The target is a TM2 domain-containing protein from the Terrabacteria group, possibly a single domain of a longer chain. The site is largely helical and hydrophobic. It comprises I24, I27, F28 and L29, together with a stretch from F57 to S78 in which E64 is a lone charge among mostly nonpolar side chains.

Target sequence: MPQNTVSYNTYTANAQKSKITGGILGIFLGMFGVHNFYLGYTGKAVAQLLLTLLSCFMLSPITEIWGLIEGIMILAGSISTDGKGVPLKD

Starting sequence of the 83-residue minibinder: NQEEEEEREEERERKKRILDEIEELVEIKIEIMEKIIEEAHKLFPKNYNPKLAQLYYNYFKNWLKIYRKIVKEFLKFLRKEAQ

Structure prediction before any mutation:
């Protein structure tokens, strides 16, 4: 029974994602959802990627704004966890 | 107490620096976006479909104006929240 707690702590320490990395990816590559792939928000990431590619970039303005807002929120601290709930590191 | 006030002042300055860095990054991004739009317009084959080339150019140029406005208002909001 106590084994599960040790496993979670080890996983968390090794898997922590960076605010700086996620934020920059959202600002510069937001229309492809790269920051959400990095953070593990995979469903959102796929939606951003497919909207951009399947529309032949006609919906890229929408996905760019979406990713930009998320990138700024990550850097400003409003988004502070990855897709698994692990706190982001600075 | 004095220690708590110093910590709050340091946090406000840190948030201000972060927002300044974000604004600089976004300005660089917008310059790159504008350059890409101009270069894509030059590369679009004029003999293929000049009306379509002009429609794409106008579409993305207008969108870039809206993008600038949205970024400006969002950063203004975040700066107000940091006070």
């Amino acid at each position: 029974m106590p084994q599960n707690t040790v496993s979670y702590n080890t996983y968390t320490a090794n898997a922590q994602k960076s605010k700086i990395t996620g934020g920059i990816l959202g600002i510069f590559l937001g229309m492809f959802g790269v920051h959400n792939f990095y953070l593990g928000y995979t469903g959102k990431a796929v939606a951003q990627l497919l909207l951009t590619l399947l529309s032949c970039f006609m919906l890229s303005p929408i996905t760019e704004i979406w990713g930009l807002i998320e990138g700024i929120m990550i850097l400003a601290g409003s988004i502070s966890t990855d897709g698994k709930g692990v706190p982001l590191k600075d | 107490n004095q220690e708590e006030e110093e910590e709050r002042e340091e946090e406000r300055e840190r948030k201000k620096r972060i927002l300044d860095e974000i604004e600089e990054l976004v300005e660089i991004k917008i310059e790159i976006m504008e350059k890409i739009i101009e270069e894509a317009h030059k590369l679009f084959p004029k003999n293929y479909n000049p009306k379509l080339a002009q429609l794409y150019y106008n579409y993305f140029k207008n969108w870039l104006k809206i993008y600038r406005k949205i970024v400006k208002e969002f950063l203004k909001f975040l700066r107000k929240e940091a006070q």

The structures are models, so every effect on binding is a prediction rather than a measurement. Each trial is compared with the parent, the best design up to that point. Residues belong to the binder unless marked as the target's.

Trial 1, N62→G/L78→Y, ranks far better than the starting design, which has no reliable docked position. Both substitutions lie in helix 2. G62 makes no consistent contact, while Y78 rests against target I72 and A76 and hydrogen-bonds to target S78. Tyrosine plausibly suits this spot by offering a ring to the nonpolar surface and a hydroxyl to the serine, although the pair's effects cannot be separated. This design becomes the parent.

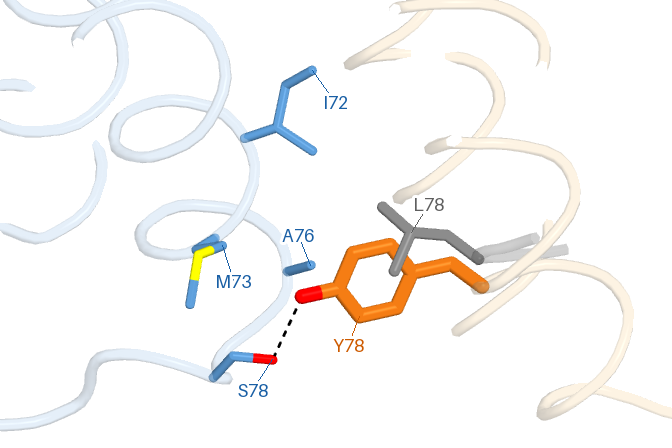
L78→Y beside target I72, M73, A76 and S78, with the old side chain in gray, the new one in orange and the target in blue. Each close-up shows one of several predicted models, with close polar atoms joined by dashes; the description keeps to bonds found in a majority of the models.

In trial 2, K29→F/Y59→E ranks far worse, and the model no longer places the binder with confidence. In the parent, K29 on helix 1 lies against target I27 and F28, hydrogen-bonds to their backbone and forms a salt bridge with target E64. Y59 on helix 2 touches target M58 and hydrogen-bonds to its backbone. Phenylalanine cannot do the lysine's polar work, and glutamate lacks the tyrosine's ring, so either could be responsible.

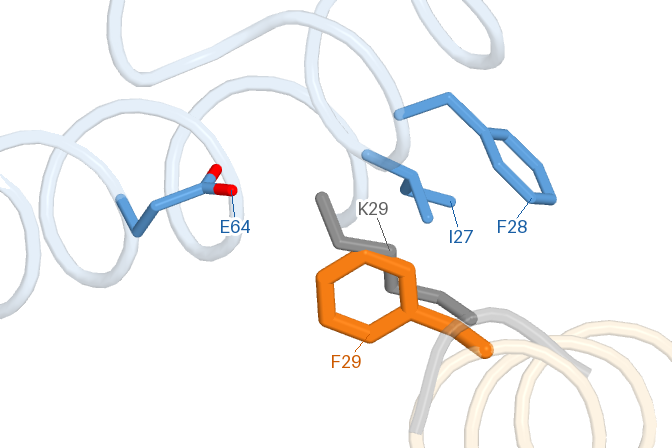
K29→F, with the variant laid onto the parent's pose, near target I27, F28 and E64.

With I32→M in trial 3, predicted binding is essentially unchanged. Either side chain reaches from helix 1 to target F28, suggesting some latitude in hydrophobic shape. F60 gains contact with target M58, while K29 loses its hydrogen bond to the target I27 backbone. The parent stays.

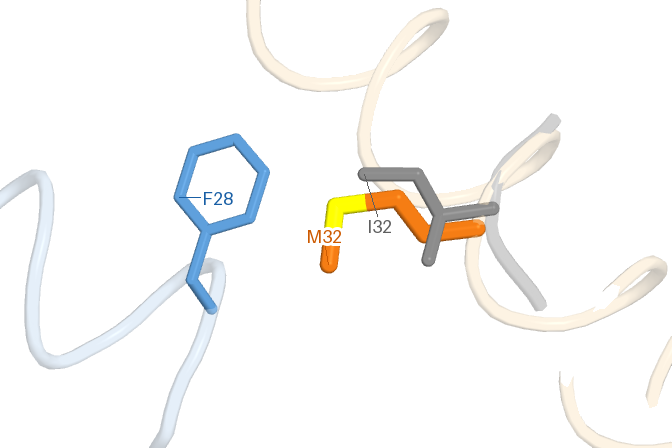
I32→M beside target F28.

Trial 4 combines I22→L/I66→V and is predicted to bind far worse, with no dependable pose. The parent's I22, on helix 1, nestles against target I72, L75 and A76, whereas I66 on helix 2 only grazes target I65. That makes position 22 the likelier cause, though this pair cannot prove it.

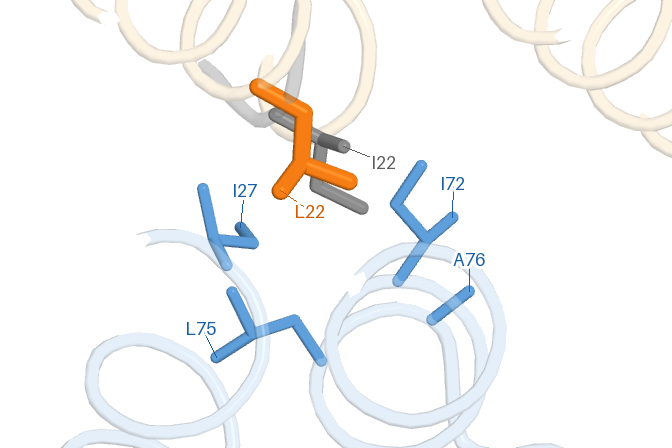
I22→L, from the double substitution, near target I27, I72, L75 and A76.

Trial 5, I22→L alone, also ranks far worse. Leucine keeps the contact with target L75 but loses target I72 and A76, and K29 gives up its hydrogen bond to the target F28 backbone. Leucine and isoleucine are the same size and differ in where they branch, so this patch appears to select for shape.

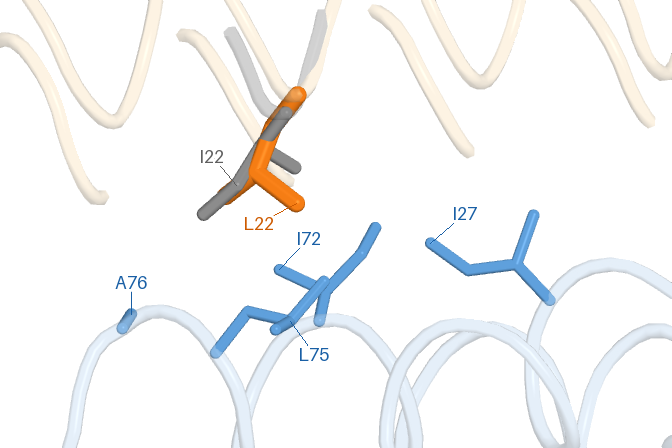
I22→L on its own, near target I27, I72, L75 and A76.

For I22→M in trial 6, the modelled interaction gets much weaker, and no trustworthy complex emerges. Methionine is hydrophobic too, but its long, flexible chain is probably a poor substitute for compact isoleucine against target I72, L75 and A76.

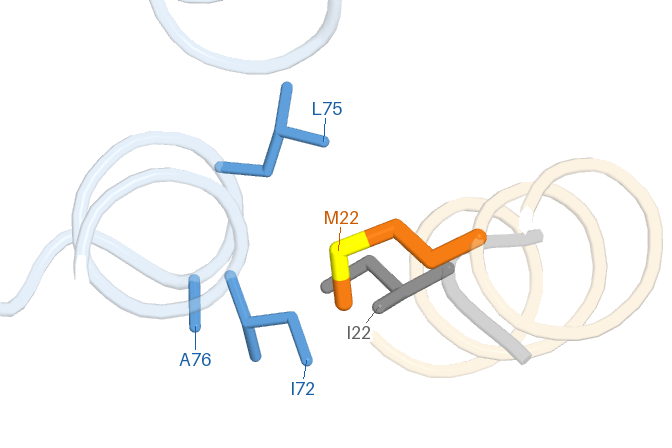
I22→M near target I72, L75 and A76.

Trial 7, K29→Y, ranks far worse and leaves the docking uncertain. Tyrosine can donate a hydrogen bond, but it has no positive charge for target E64. With phenylalanine and tyrosine both appearing in poorly ranked designs, the inference is that this spot favors a slender, flexible cation that can also reach the backbone of target I27 and F28.

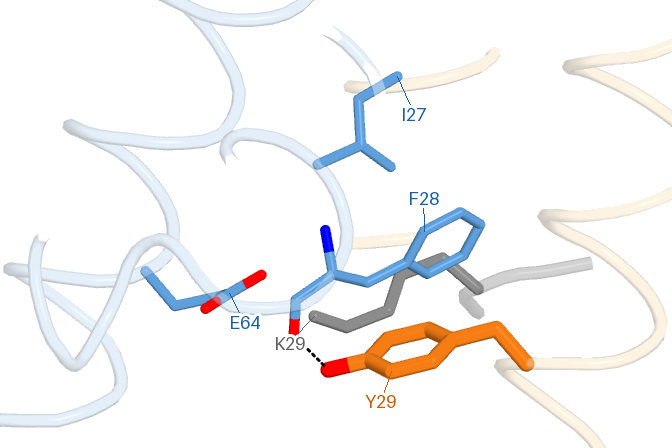
K29→Y near target I27, F28 and E64.

Y59→E, by itself in trial 8, is predicted to bind worse. Glutamate keeps neither the packing nor the backbone hydrogen bond at target M58. W63 picks up target E64, but I28, K29 and I32 all lose interactions with target F28, as though the binder has shifted. The drop is smaller than in trial 2, suggesting that K29→F added to the damage there.

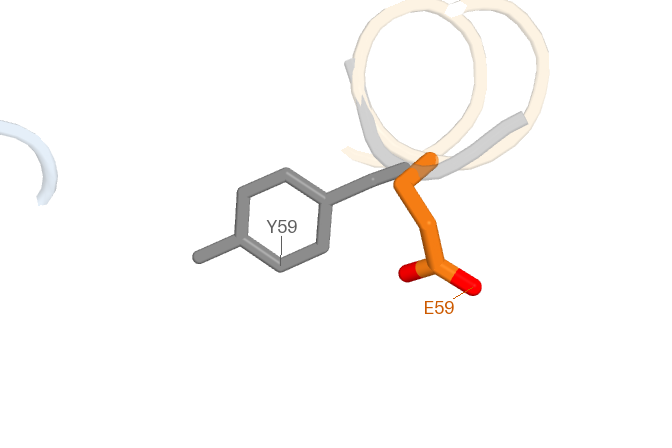
Y59→E, with the parent laid onto the new pose and no target residue close enough to be drawn.

In trial 9, I22→D/I70→E ranks far worse, without a credible binding position. I22 had met target I72, L75 and A76, and I70 on helix 2 had met target I65. Burying a carboxylate against either nonpolar surface should be costly, but the individual contributions are unresolved.

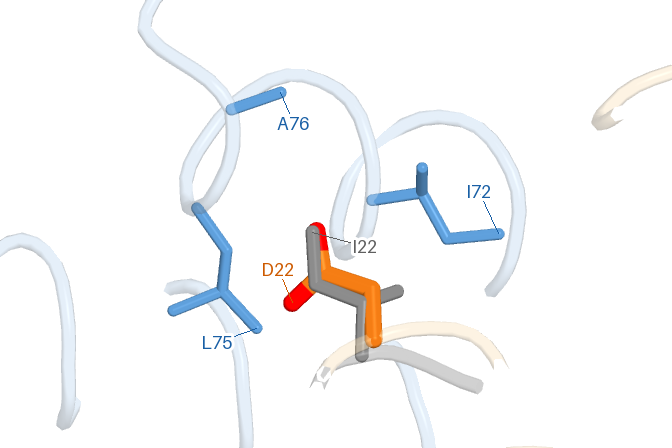
I22→D near target I72, L75 and A76.

The modelled interaction gets far weaker with W63→V/Y67→R in trial 10, and the pose becomes unreliable. These aromatics sit a turn apart on helix 2, W63 covering target P61 and I65, and Y67 covering target E64 and I65. Valine offers much less surface than tryptophan. Arginine could in principle pair with target E64, but any such benefit is evidently not enough when both rings go.

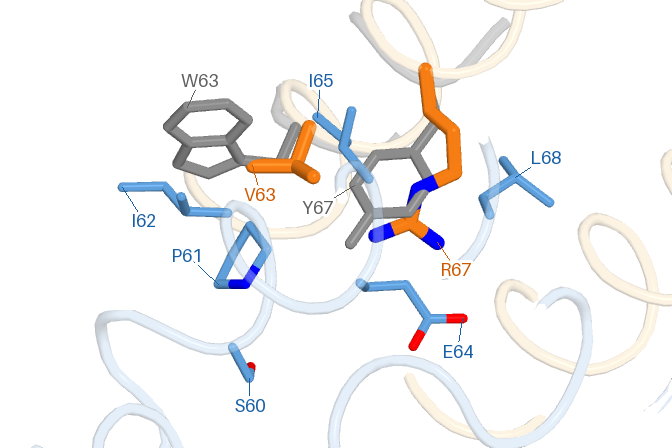
W63→V/Y67→R near target S60, P61, I62, E64, I65 and L68.

Trial 11, Y59→R, ranks worse. Arginine finds no lasting partner in place of target M58, and the changes elsewhere repeat those of trial 8: W63 gains target E64 while helix 1 loosens from target F28. Since opposite charges give the same result, the likely cause is the loss of tyrosine's packing and hydrogen bond.

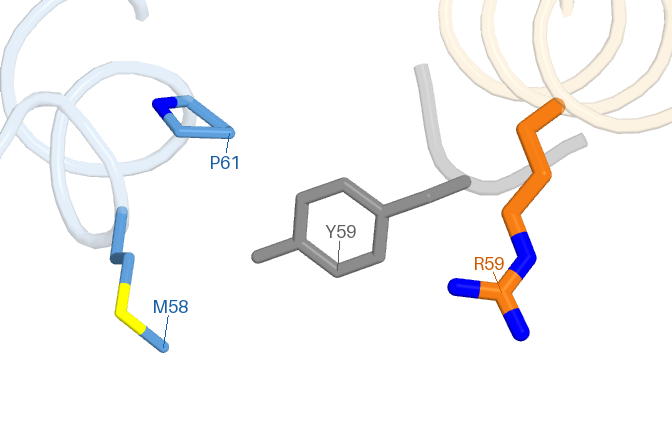
Y59→R near target M58 and P61.

Trial 12, I22→Y/Y67→L, is predicted to bind worse. Y22 gives up target A76 but keeps target I72 and L75, reaches target I27 and G71, and hydrogen-bonds to the target L68 backbone. L67 retains target E64 and I65 and adds target L68, while I18 settles against target L75. Further along helix 1, however, I28, K29 and I32 lose interactions with target F28. The local gains may come at the expense of how the whole helix sits.

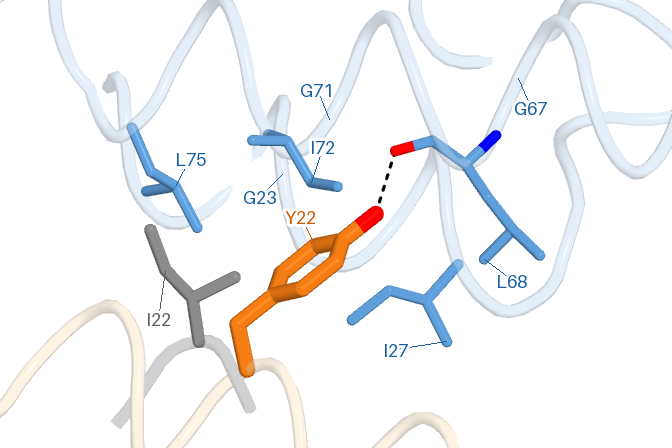
I22→Y among target G23, I27, G67, L68, G71, I72 and L75.

In trial 13, F60→Y ranks far better. The ring on helix 2 still lies against target P61, and the added hydroxyl hydrogen-bonds to the backbone of target F57, in a loop. Loops often leave backbone groups free, and satisfying one without sacrificing any packing probably explains the gain. This variant is the new parent.

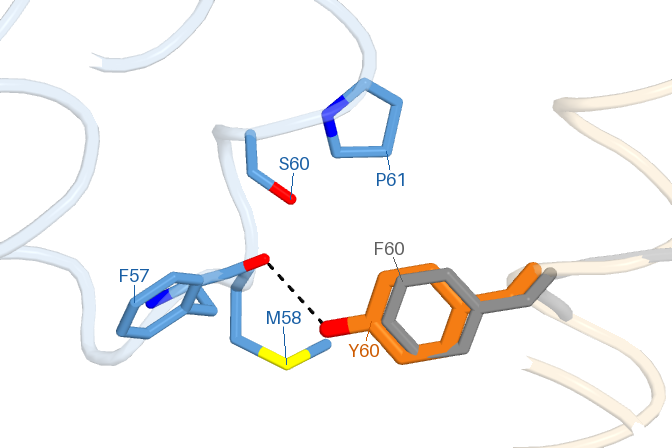
F60→Y near target F57, M58, S60 and P61.

With Y60→M/L75→Y in trial 14, the modelled interaction gets much weaker. M60 holds neither target P61 nor the target F57 backbone, and Y75, also on helix 2, loses the leucine's contact with target I72. Y56 and Y59 come away from target M58 as well, and F74 from target I72. Losing Y60 is a natural suspect, although both ends of this face are disturbed.

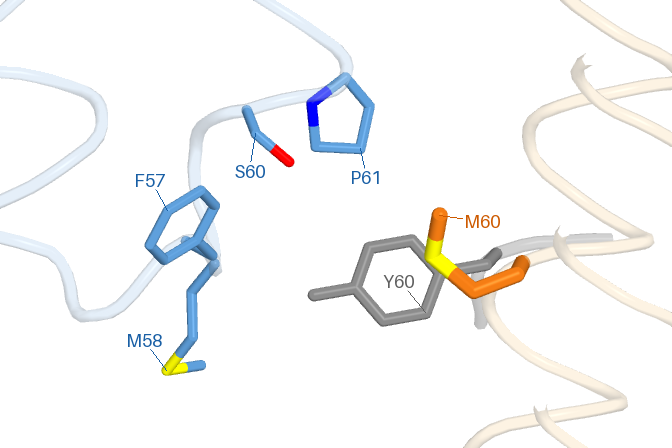
Y60→M near target F57, M58, S60 and P61.

Trial 15, I18→M/I22→F, ranks far worse. Position 18 on helix 1 merely brushes target L75 with either side chain. F22 keeps target I72 and L75 but trades target A76 for target I27. Meanwhile V26 loses target L68, I32 loses target F28, and K29 loses its hydrogen bond to that residue's backbone. As in trial 12, a ring at 22 may be displacing the helix, though neither trial isolates it.

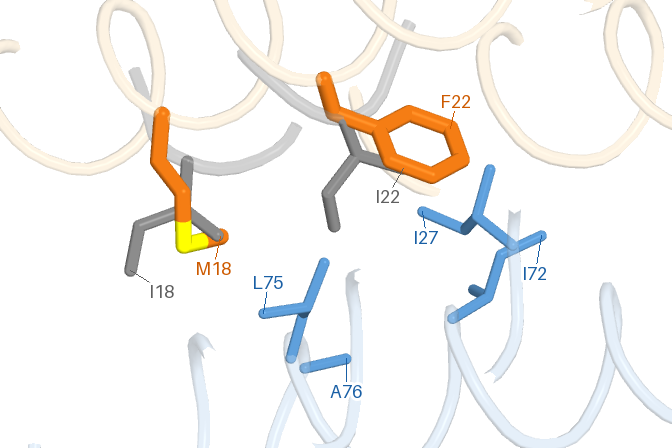
I18→M/I22→F near target I27, I72, L75 and A76.

M33→F, in trial 16, is predicted to bind far worse. Neither side chain at this helix 1 position consistently touches the target, so direct contacts do not explain the result. Y59 gains target P61, but K29 and I32 lose interactions with target F28, and L75 loses target I72. The ring may alter how the binder's own helices pack.

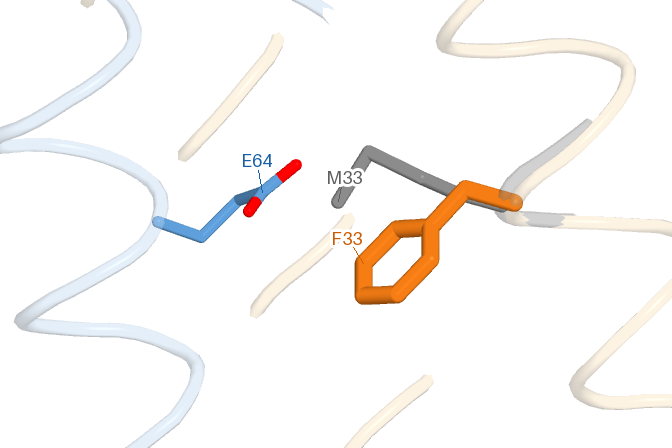
M33→F near target E64.

Trial 17, L75→E, ranks about level with the parent, which is retained. The contact from position 75 to target I72 disappears, as does that from F74 to target M73. Both seem dispensable, which strengthens the suspicion about Y60→M in trial 14, though tyrosine at 75 need not behave like glutamate.

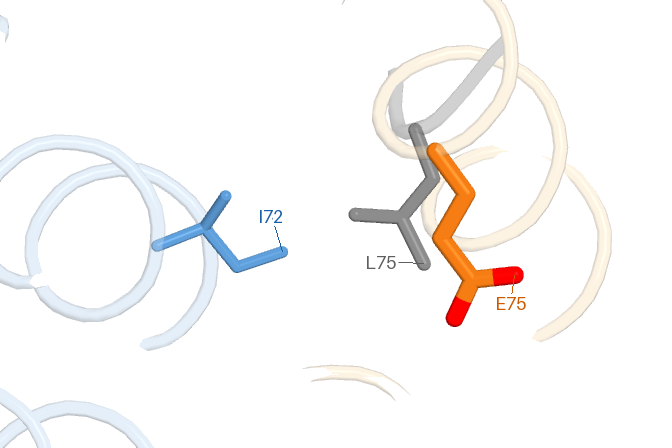
L75→E near target I72.

In trial 18, V71→G/F74→L is predicted to bind better. On helix 2, valine had rested against target L68, whereas glycine only skims target L68 and I72. L74 keeps target I69 and I72 and lets go of target M73. Nearby, V26 exchanges target I27 for target I72, I70 gains target I69, and L75 leaves target I72. Less bulk may let the helices seat more snugly, but neither substitution can be credited alone. Both are carried into the new parent.

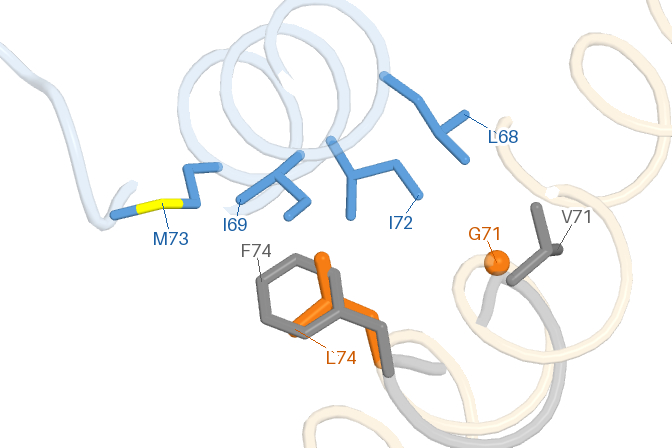
V71→G/F74→L near target L68, I69, I72 and M73.

Trial 19, G71→K, ranks far worse and yields no convincing pose. Position 71 faces target L68 and I72, where a long, charged side chain would probably be crowded and poorly solvated. Valine was accommodated earlier, so this does not show that only glycine fits.

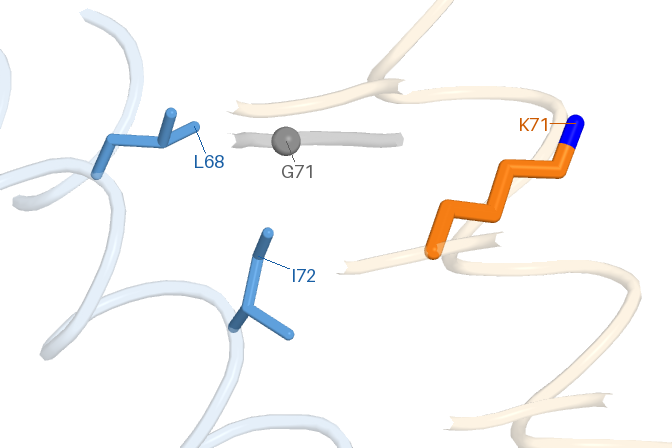
G71→K, with the variant laid onto the parent's pose, near target L68 and I72.

The best design overall comes from trial 18 and carries F60→Y/N62→G/V71→G/F74→L/L78→Y. It ranks far better than the start, and its interface is predicted with confidence.

Final sequence: NQEEEEEREEERERKKRILDEIEELVEIKIEIMEKIIEEAHKLFPKNYNPKLAQLYYNYYKGWLKIYRKIGKELLKFYRKEAQ

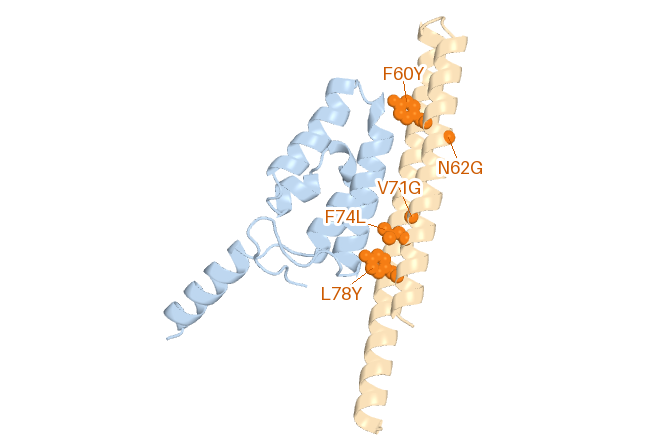
The final complex, with the target in pale blue, the binder in pale orange and the side chains that differ from the start as orange spheres.

For this target, the predictions favor a hydrophobic two-helix face with a few precisely placed polar groups. On helix 1, they favor isoleucine at 22 against target I72, L75 and A76, and lysine at 29 to link target E64 with the backbone of target I27 and F28. L25, I28 and I32 surround target F28, with methionine tolerated at 32, and V26 meets target L68 and I72.

On helix 2, they favor tyrosines at 59 and 60, which combine packing with hydrogen bonds to the backbone of target M58 and F57, while Y56 adds cover over target M58. W63 and Y67 spread across the surface from target P61 to L68, I70 and L74 continue along target I65, I69 and I72, and Y78 reaches target S78. The preferences at 63, 67, 70, 74 and 78 rest on paired substitutions and are less certain. Position 71 appears to suit a small, uncharged residue, while 75 tolerates glutamate.

The models argue against replacing I22 even with a similar hydrophobe, against aromatics at 29 or phenylalanine at 33, and against either charge at 59 or lysine at 71. Extra local contacts do not ensure better predicted binding, especially when helix 1 loses its hold on target F28.